The target is a DUF3253 domain-containing protein from Bradyrhizobium.

Target sequence: MTNETPGEAPTFDSTLRWDEVELPSPIAESDLDDVLFSVMQPQWRKTAMILVKADERCRERSWPIGLAVLAARVQALAEAGRIDHQGELRYWRFSEVRLKP

Starting nanobody, numbered sequentially along the chain: QVQLVESGGGLVQAGGSLRLSCAASGSTSRIDLMGWYRQAPGKQRELVAAIFNGGGTFYGDFVKGRFTISRGNAKNTVYLQMNSLSVEDTAVYYCAAWDIGMVTGSGKYWGQGTQVTVSS

All structures and effects on binding here are a prediction model's presumably reasonable guesses, not measurements.

## Variant 1: F52G, G55P, G105F

The starting design, our running best, cannot be placed reliably on the target, so its contacts are unknown. Engineered into it, F52G and G55P in CDR2 with G105F in CDR3 loosen predicted binding. The variant has no dependable pose either, and no one swap can be blamed.

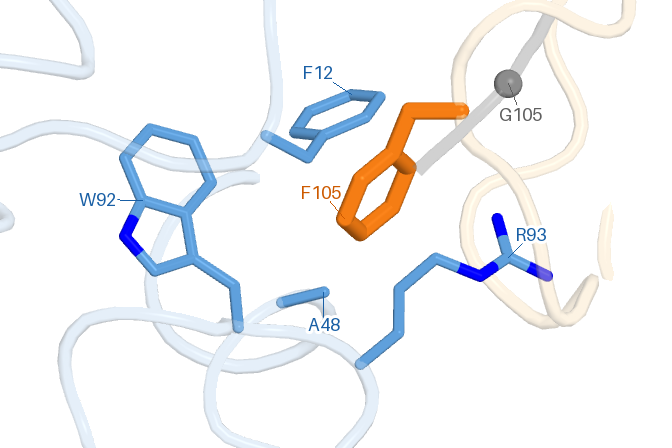
G105F near target F12, A48, W92 and R93, with the old binder laid onto the new pose (old side chain gray, new orange, target residues blue). In every panel, a dashed line is a polar contact in that particular model; the text counts only contacts that most of the models share.

## Variant 2: G56N, W98L, T104G

Given G56N in CDR2 with W98L and T104G in CDR3, modelled binding drops. One loop gains an amide and the other loses bulk, but without a reliable pose we cannot tell which matters.

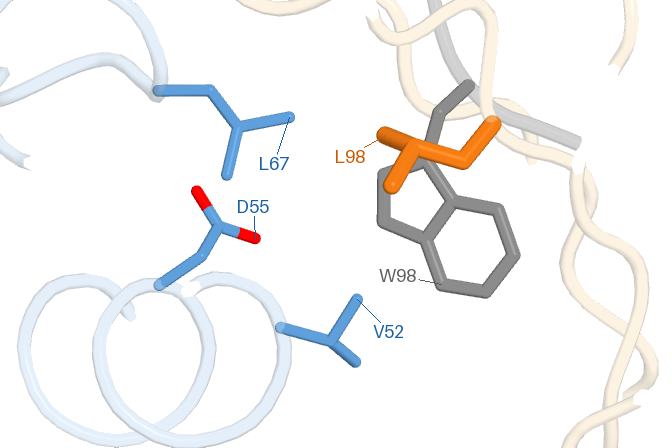
W98L beside target V52, D55 and L67.

## Variant 3: L33I

Our calculations indicate that L33I, in CDR1, disfavors complex formation. The swap only moves a branch closer to the backbone, and there are no trustworthy contacts to explain its cost.

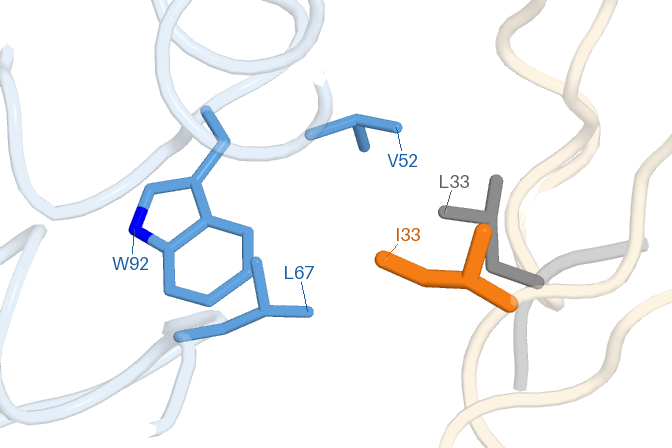
L33I with target V52, L67 and W92.

## Variant 4: I100N

Built into CDR3 of the running best, I100N is predicted to loosen binding. The pose remains uncertain, though trading a hydrocarbon for an amide may remove useful hydrophobic surface.

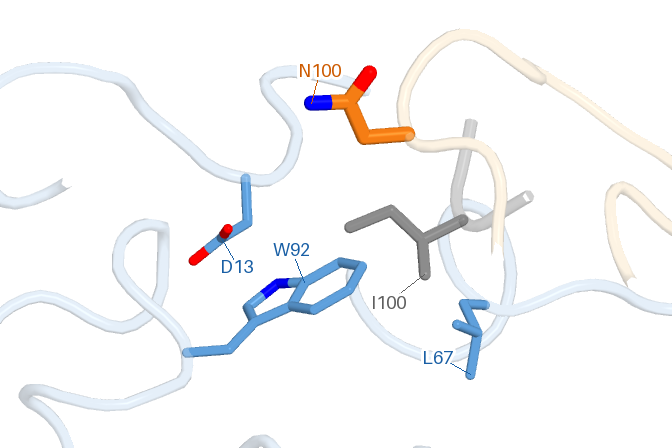
I100N near target D13, L67 and W92.

## Variant 5: F52L

With F52L in CDR2, computed binding drops, again without a settled pose. Leucine is still hydrophobic, so the size or flatness of the ring may be what counts.

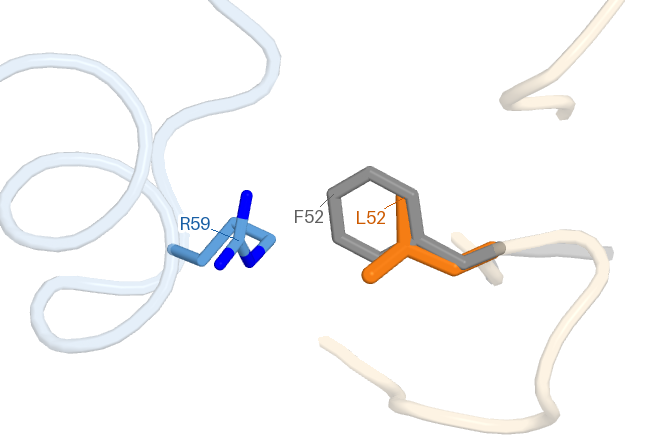
F52L and target R59, with the old binder laid onto the new pose.

## Variant 6: G101N

G101N gives a CDR3 glycine a small polar side chain. Our calculations indicate that it strongly favors complex formation, and this becomes the running best. The binder now takes a defined pose, yet its N101 makes no consistent target contact. The benefit may be indirect: replacing glycine narrows the conformations open to a loop.

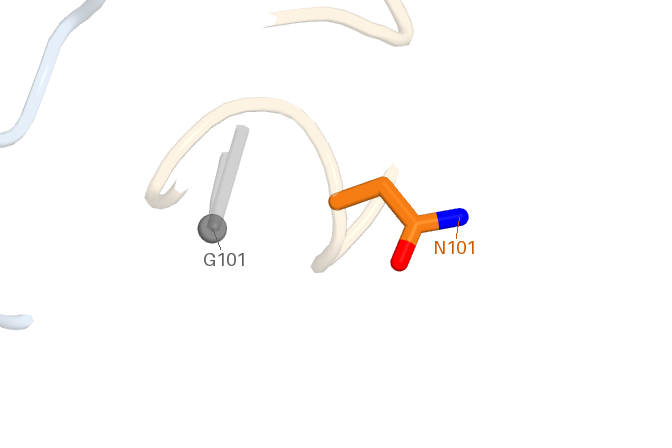
G101N, with no target residue close enough to draw.

## Variant 7: F52S, G56A, F58I

All three swaps fall in CDR2. Binder F52 rests against target F12, A48 and R93, the G56 backbone hydrogen-bonds to target E4, and F58 covers target K46, A48, M49 and V52. Engineered into the running best, the swaps greatly loosen predicted binding. The defined pose is lost, plausibly because two aromatic contacts go at once.

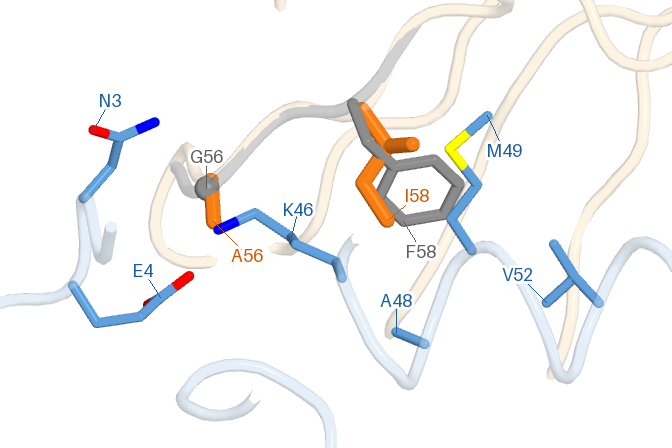
F58I and G56A laid onto the earlier pose, near target E4, K46, A48, M49 and V52.

## Variant 8: F52V

Here only binder F52 changes, giving up the ring that meets target F12, A48 and R93. Modelled binding drops sharply, and no reliable pose remains. Valine is probably too short to span that patch.

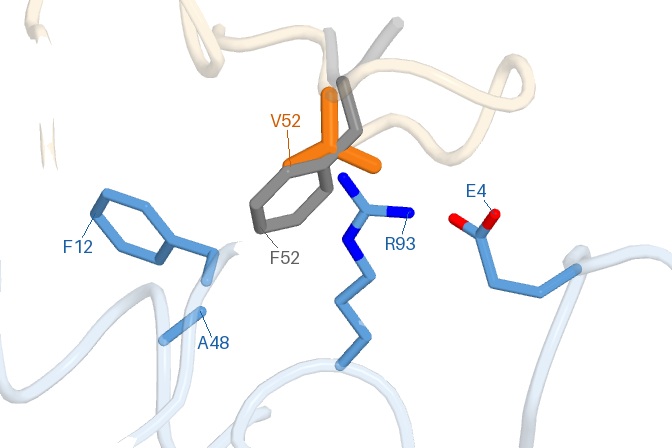
F52V laid onto the earlier pose, with target E4, F12, A48 and R93.

## Variant 9: D32T, G54K, V103W

Binder D32 in CDR1 touches target T11, and G54 in CDR2 grazes target E4, E8 and R93. In CDR3, V103 lies against target A68 and shares a backbone hydrogen bond with it. Our calculations indicate that the three swaps strongly disfavor complex formation. The pose becomes uncertain; lysine or tryptophan may crowd the interface, but neither is tested alone.

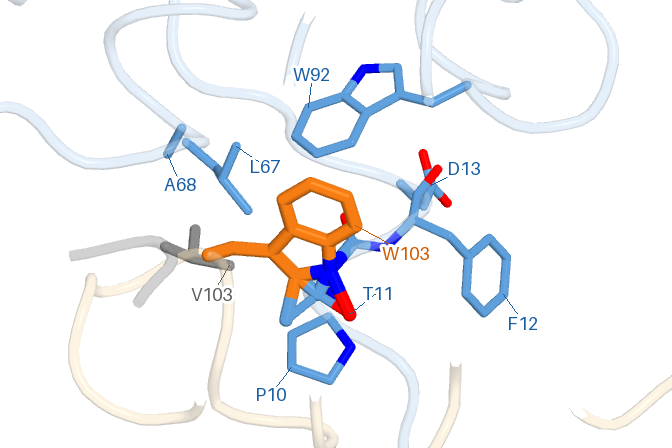
V103W among target T11, F12, D13, L67, A68 and W92.

## Variant 10: G56N, M102A, K108S

The backbone of binder G56 bonds to target E4. In CDR3, M102 leans on target L67, and K108 forms salt bridges with target D55 and E56. Introduced together, the swaps tighten predicted binding, and all three join G101N in the running best.

The pose shifts. Binder N56 lies against target R93, A102 makes backbone hydrogen bonds with target L67 and A68, and S108 just brushes target D55 and R59. Binder Y37 reaches target V52, and T57 gains a backbone hydrogen bond to target K46. Against that, binder D32, L33 and L47 let go of target T11, F12 and K53, and binder R45 approaches the similarly charged target R59. The new seating apparently outweighs these costs, though no single swap can take the credit.

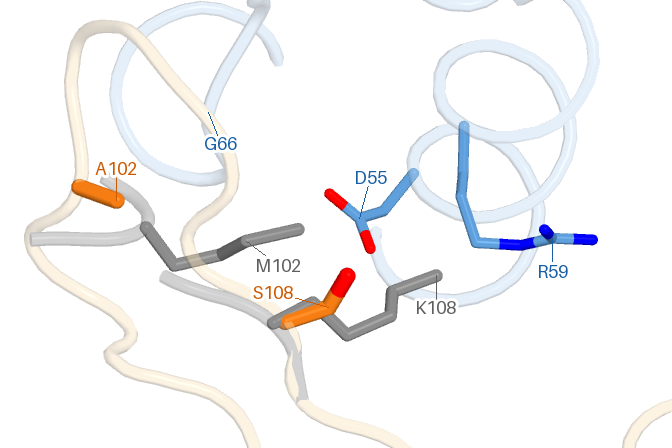
M102A and K108S near target D55, R59 and G66, with the old binder laid onto the new pose.

## Variant 11: G54S

Binder G54, in CDR2, has no persistent target contact in this pose. Given G54S, computed binding drops steeply and the pose is no longer defined. Contacts do not explain this; the turn may need backbone angles that glycine adopts most easily.

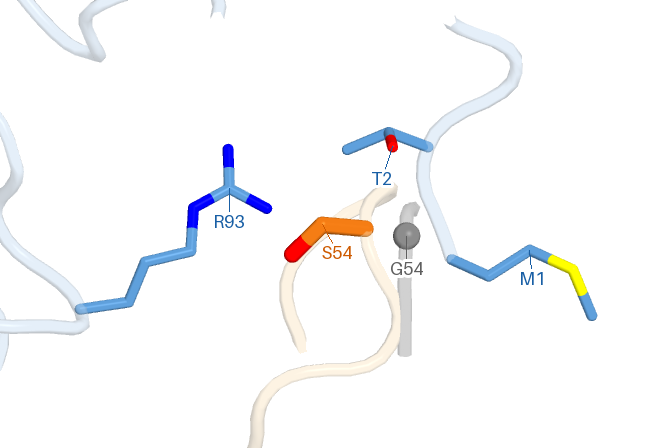
G54S laid onto the earlier pose, with target M1, T2 and R93.

## Variant 12: F58L

Binder F58 sits on target A48, M49 and V52. Our calculations indicate that F58L is roughly neutral toward complex formation, so the running best keeps phenylalanine. Leucine covers the same three residues while a few contacts elsewhere rearrange, suggesting that this helical patch needs hydrophobic cover more than aromaticity.

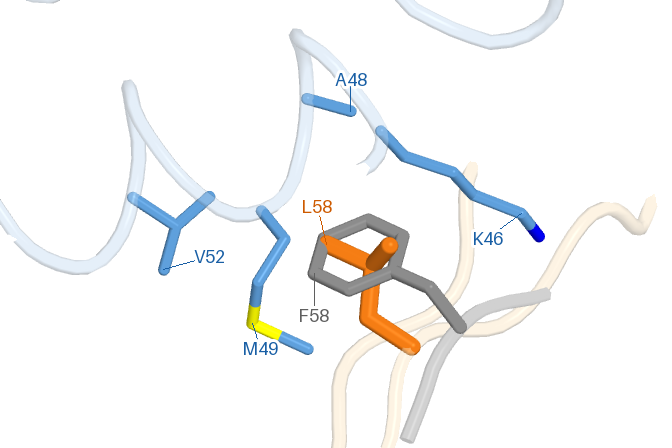
F58L against target K46, A48, M49 and V52.

## Variant 13: T57D

Binder T57, in CDR2, makes a backbone hydrogen bond to target K46. Engineered into the running best, T57D tightens predicted binding and is carried forward.

D57 keeps that bond. Binder L47 now meets target V52, I100 replaces A102 as backbone partner of target A68, and V103 loses its bond to target G66 and its packing against target V69. A negative charge may suit the basic target R45 and K46, although D57 forms no salt bridge.

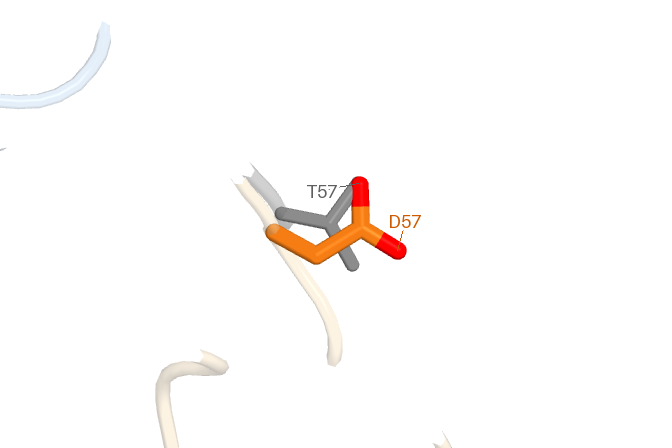
T57D, with no target residue near enough to draw.

## Variant 14: F58R

The ring of binder F58 covers target K46, A48, M49 and V52. With arginine there, modelled binding drops sharply and the pose is lost. Since leucine is tolerated, the likely trouble is a positive charge on a hydrophobic patch beside a lysine.

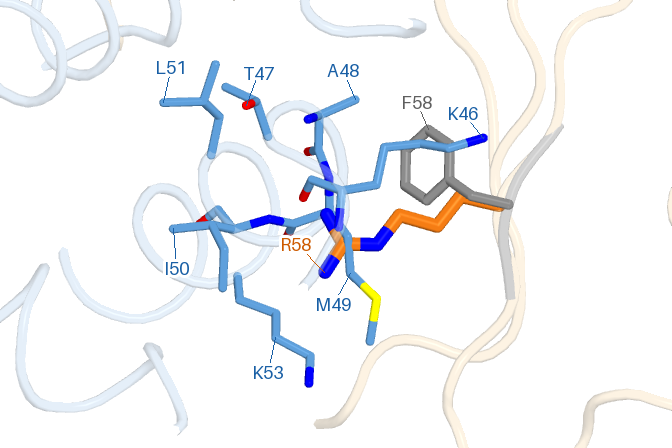
F58R laid onto the earlier pose, near target K46, A48, M49 and K53.

## Variant 15: N56S, D57Y, I100Y

Binder N56 contacts target R93, and D57 bonds to target K46. Binder I100 nestles among target D13, L67 and W92, pairing its backbone with target A68. Our calculations indicate that these swaps disfavor complex formation.

S56, Y57 and Y100 only skim target R93, K46 and F12, respectively. New hydrogen bonds from binder A102 to target A68 and from binder S108 to target D55 apparently fail to compensate. Tyrosine may be too large for the isoleucine's niche, but all three positions lose contact.

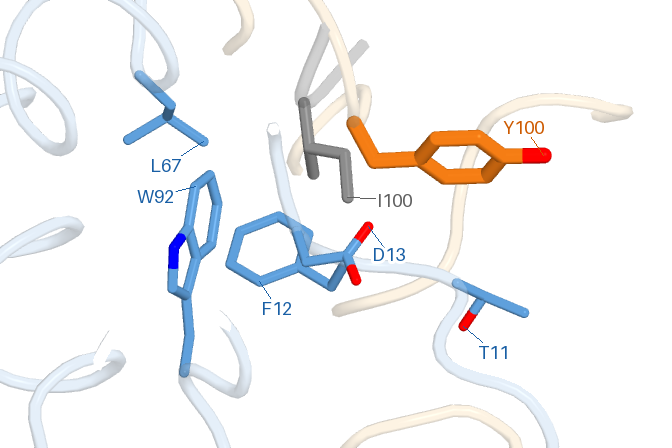
I100Y with target F12, D13, L67 and W92.

## Variant 16: A102Q

Binder A102 lightly touches target A68. Placed in the running best, A102Q loosens predicted binding. Q102 gains a backbone hydrogen bond with target A68, and binder D32 and N101 engage target R93 and F12. However, binder L47 and N56 lose their packing, and W98 its hydrogen bond to target D55. The longer side chain seems to unsettle contacts elsewhere.

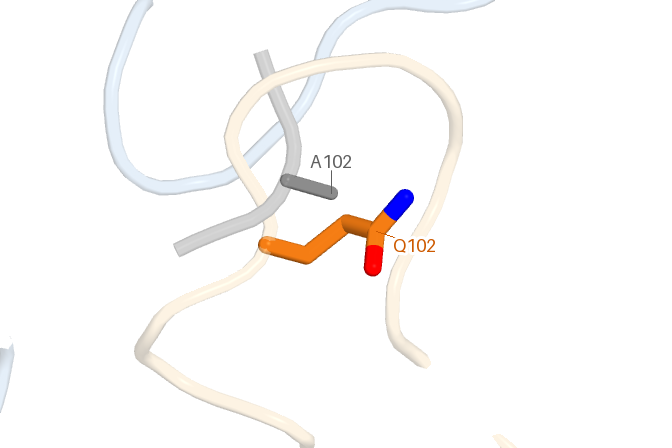
A102Q, with no target residue within drawing range.

## Variant 17: F52Y, N101M, V103K

Binder F52 presses against target A48, W92 and R93. In CDR3, N101 grazes target D13 and A68, and V103 grazes target L16, A68 and V69. Given all three swaps, computed binding drops steeply, leaving no reliable pose. A buried hydroxyl or a lysine among hydrophobic neighbors could be responsible, but the effects cannot be separated.

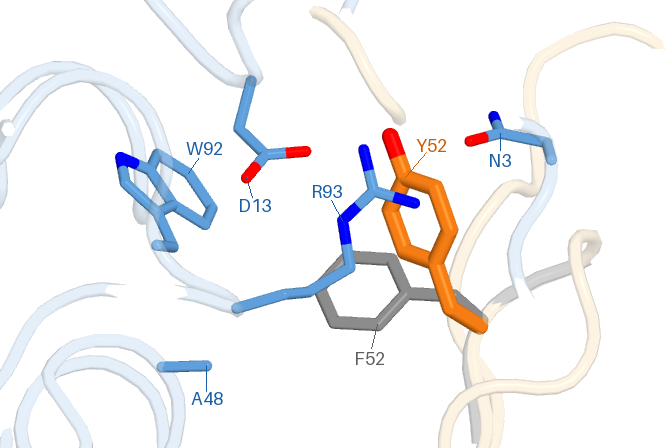
F52Y laid onto the earlier pose, near target A48, W92 and R93.

## Variant 18: N101R

Binder N101 makes only glancing contact with target D13 and A68. Our calculations indicate that N101R is about neutral toward complex formation, so asparagine stays. Arginine hydrogen-bonds to the backbone of target F12 and D13 without evident gain, consistent with this position mainly shaping the loop.

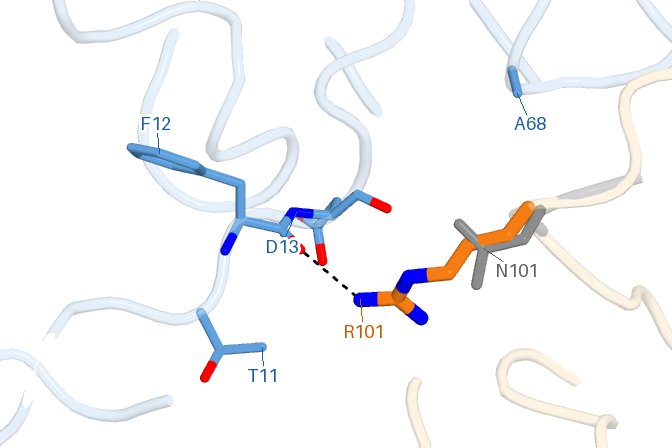
N101R beside target T11, F12, D13 and A68.

## What this target wants

The best design overall carries G56N, T57D, G101N, M102A and K108S. Its interface is confidently modelled, and it is predicted to bind far better than the start.

Final sequence: QVQLVESGGGLVQAGGSLRLSCAASGSTSRIDLMGWYRQAPGKQRELVAAIFNGGNDFYGDFVKGRFTISRGNAKNTVYLQMNSLSVEDTAVYYCAAWDINAVTGSGSYWGQGTQVTVSS

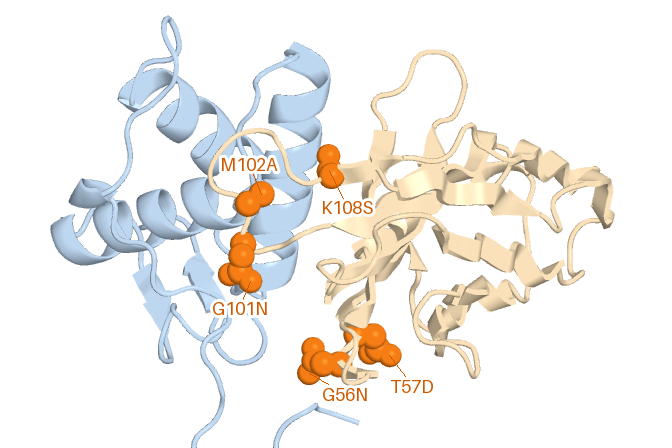
The final complex, with the target pale blue, the binder pale orange and side chains that differ from the start as orange spheres.

The predictions favor a hydrophobic core of binder F52 on target A48, W92 and R93, binder F58 on target A48, M49 and V52, and binder I100 against target L67 and W92. Position 52 does best with phenylalanine and 100 with isoleucine, while 58 also accepts leucine. Binder W98 adds packing on target V52 and L67, and the backbones of binder I100 and G105 pair with target A68 and G66.

The framework contributes too, though no swap tests it. Binder Y37 and L47 meet target V52, binder Q44, R45 and W110 lie along the target helix from E56 to E60, and binder D61 forms a salt bridge with target R45.

Around the binder's core, the predictions favor glycine at 54, aspartate at 57, asparagine or arginine at 101, and alanine over glutamine at 102. N56 and S108 are supported only in combination. The models argue against shrinking F52, putting a positive charge at 58, making 100 polar, or assuming that a loop residue without target contacts is free to change.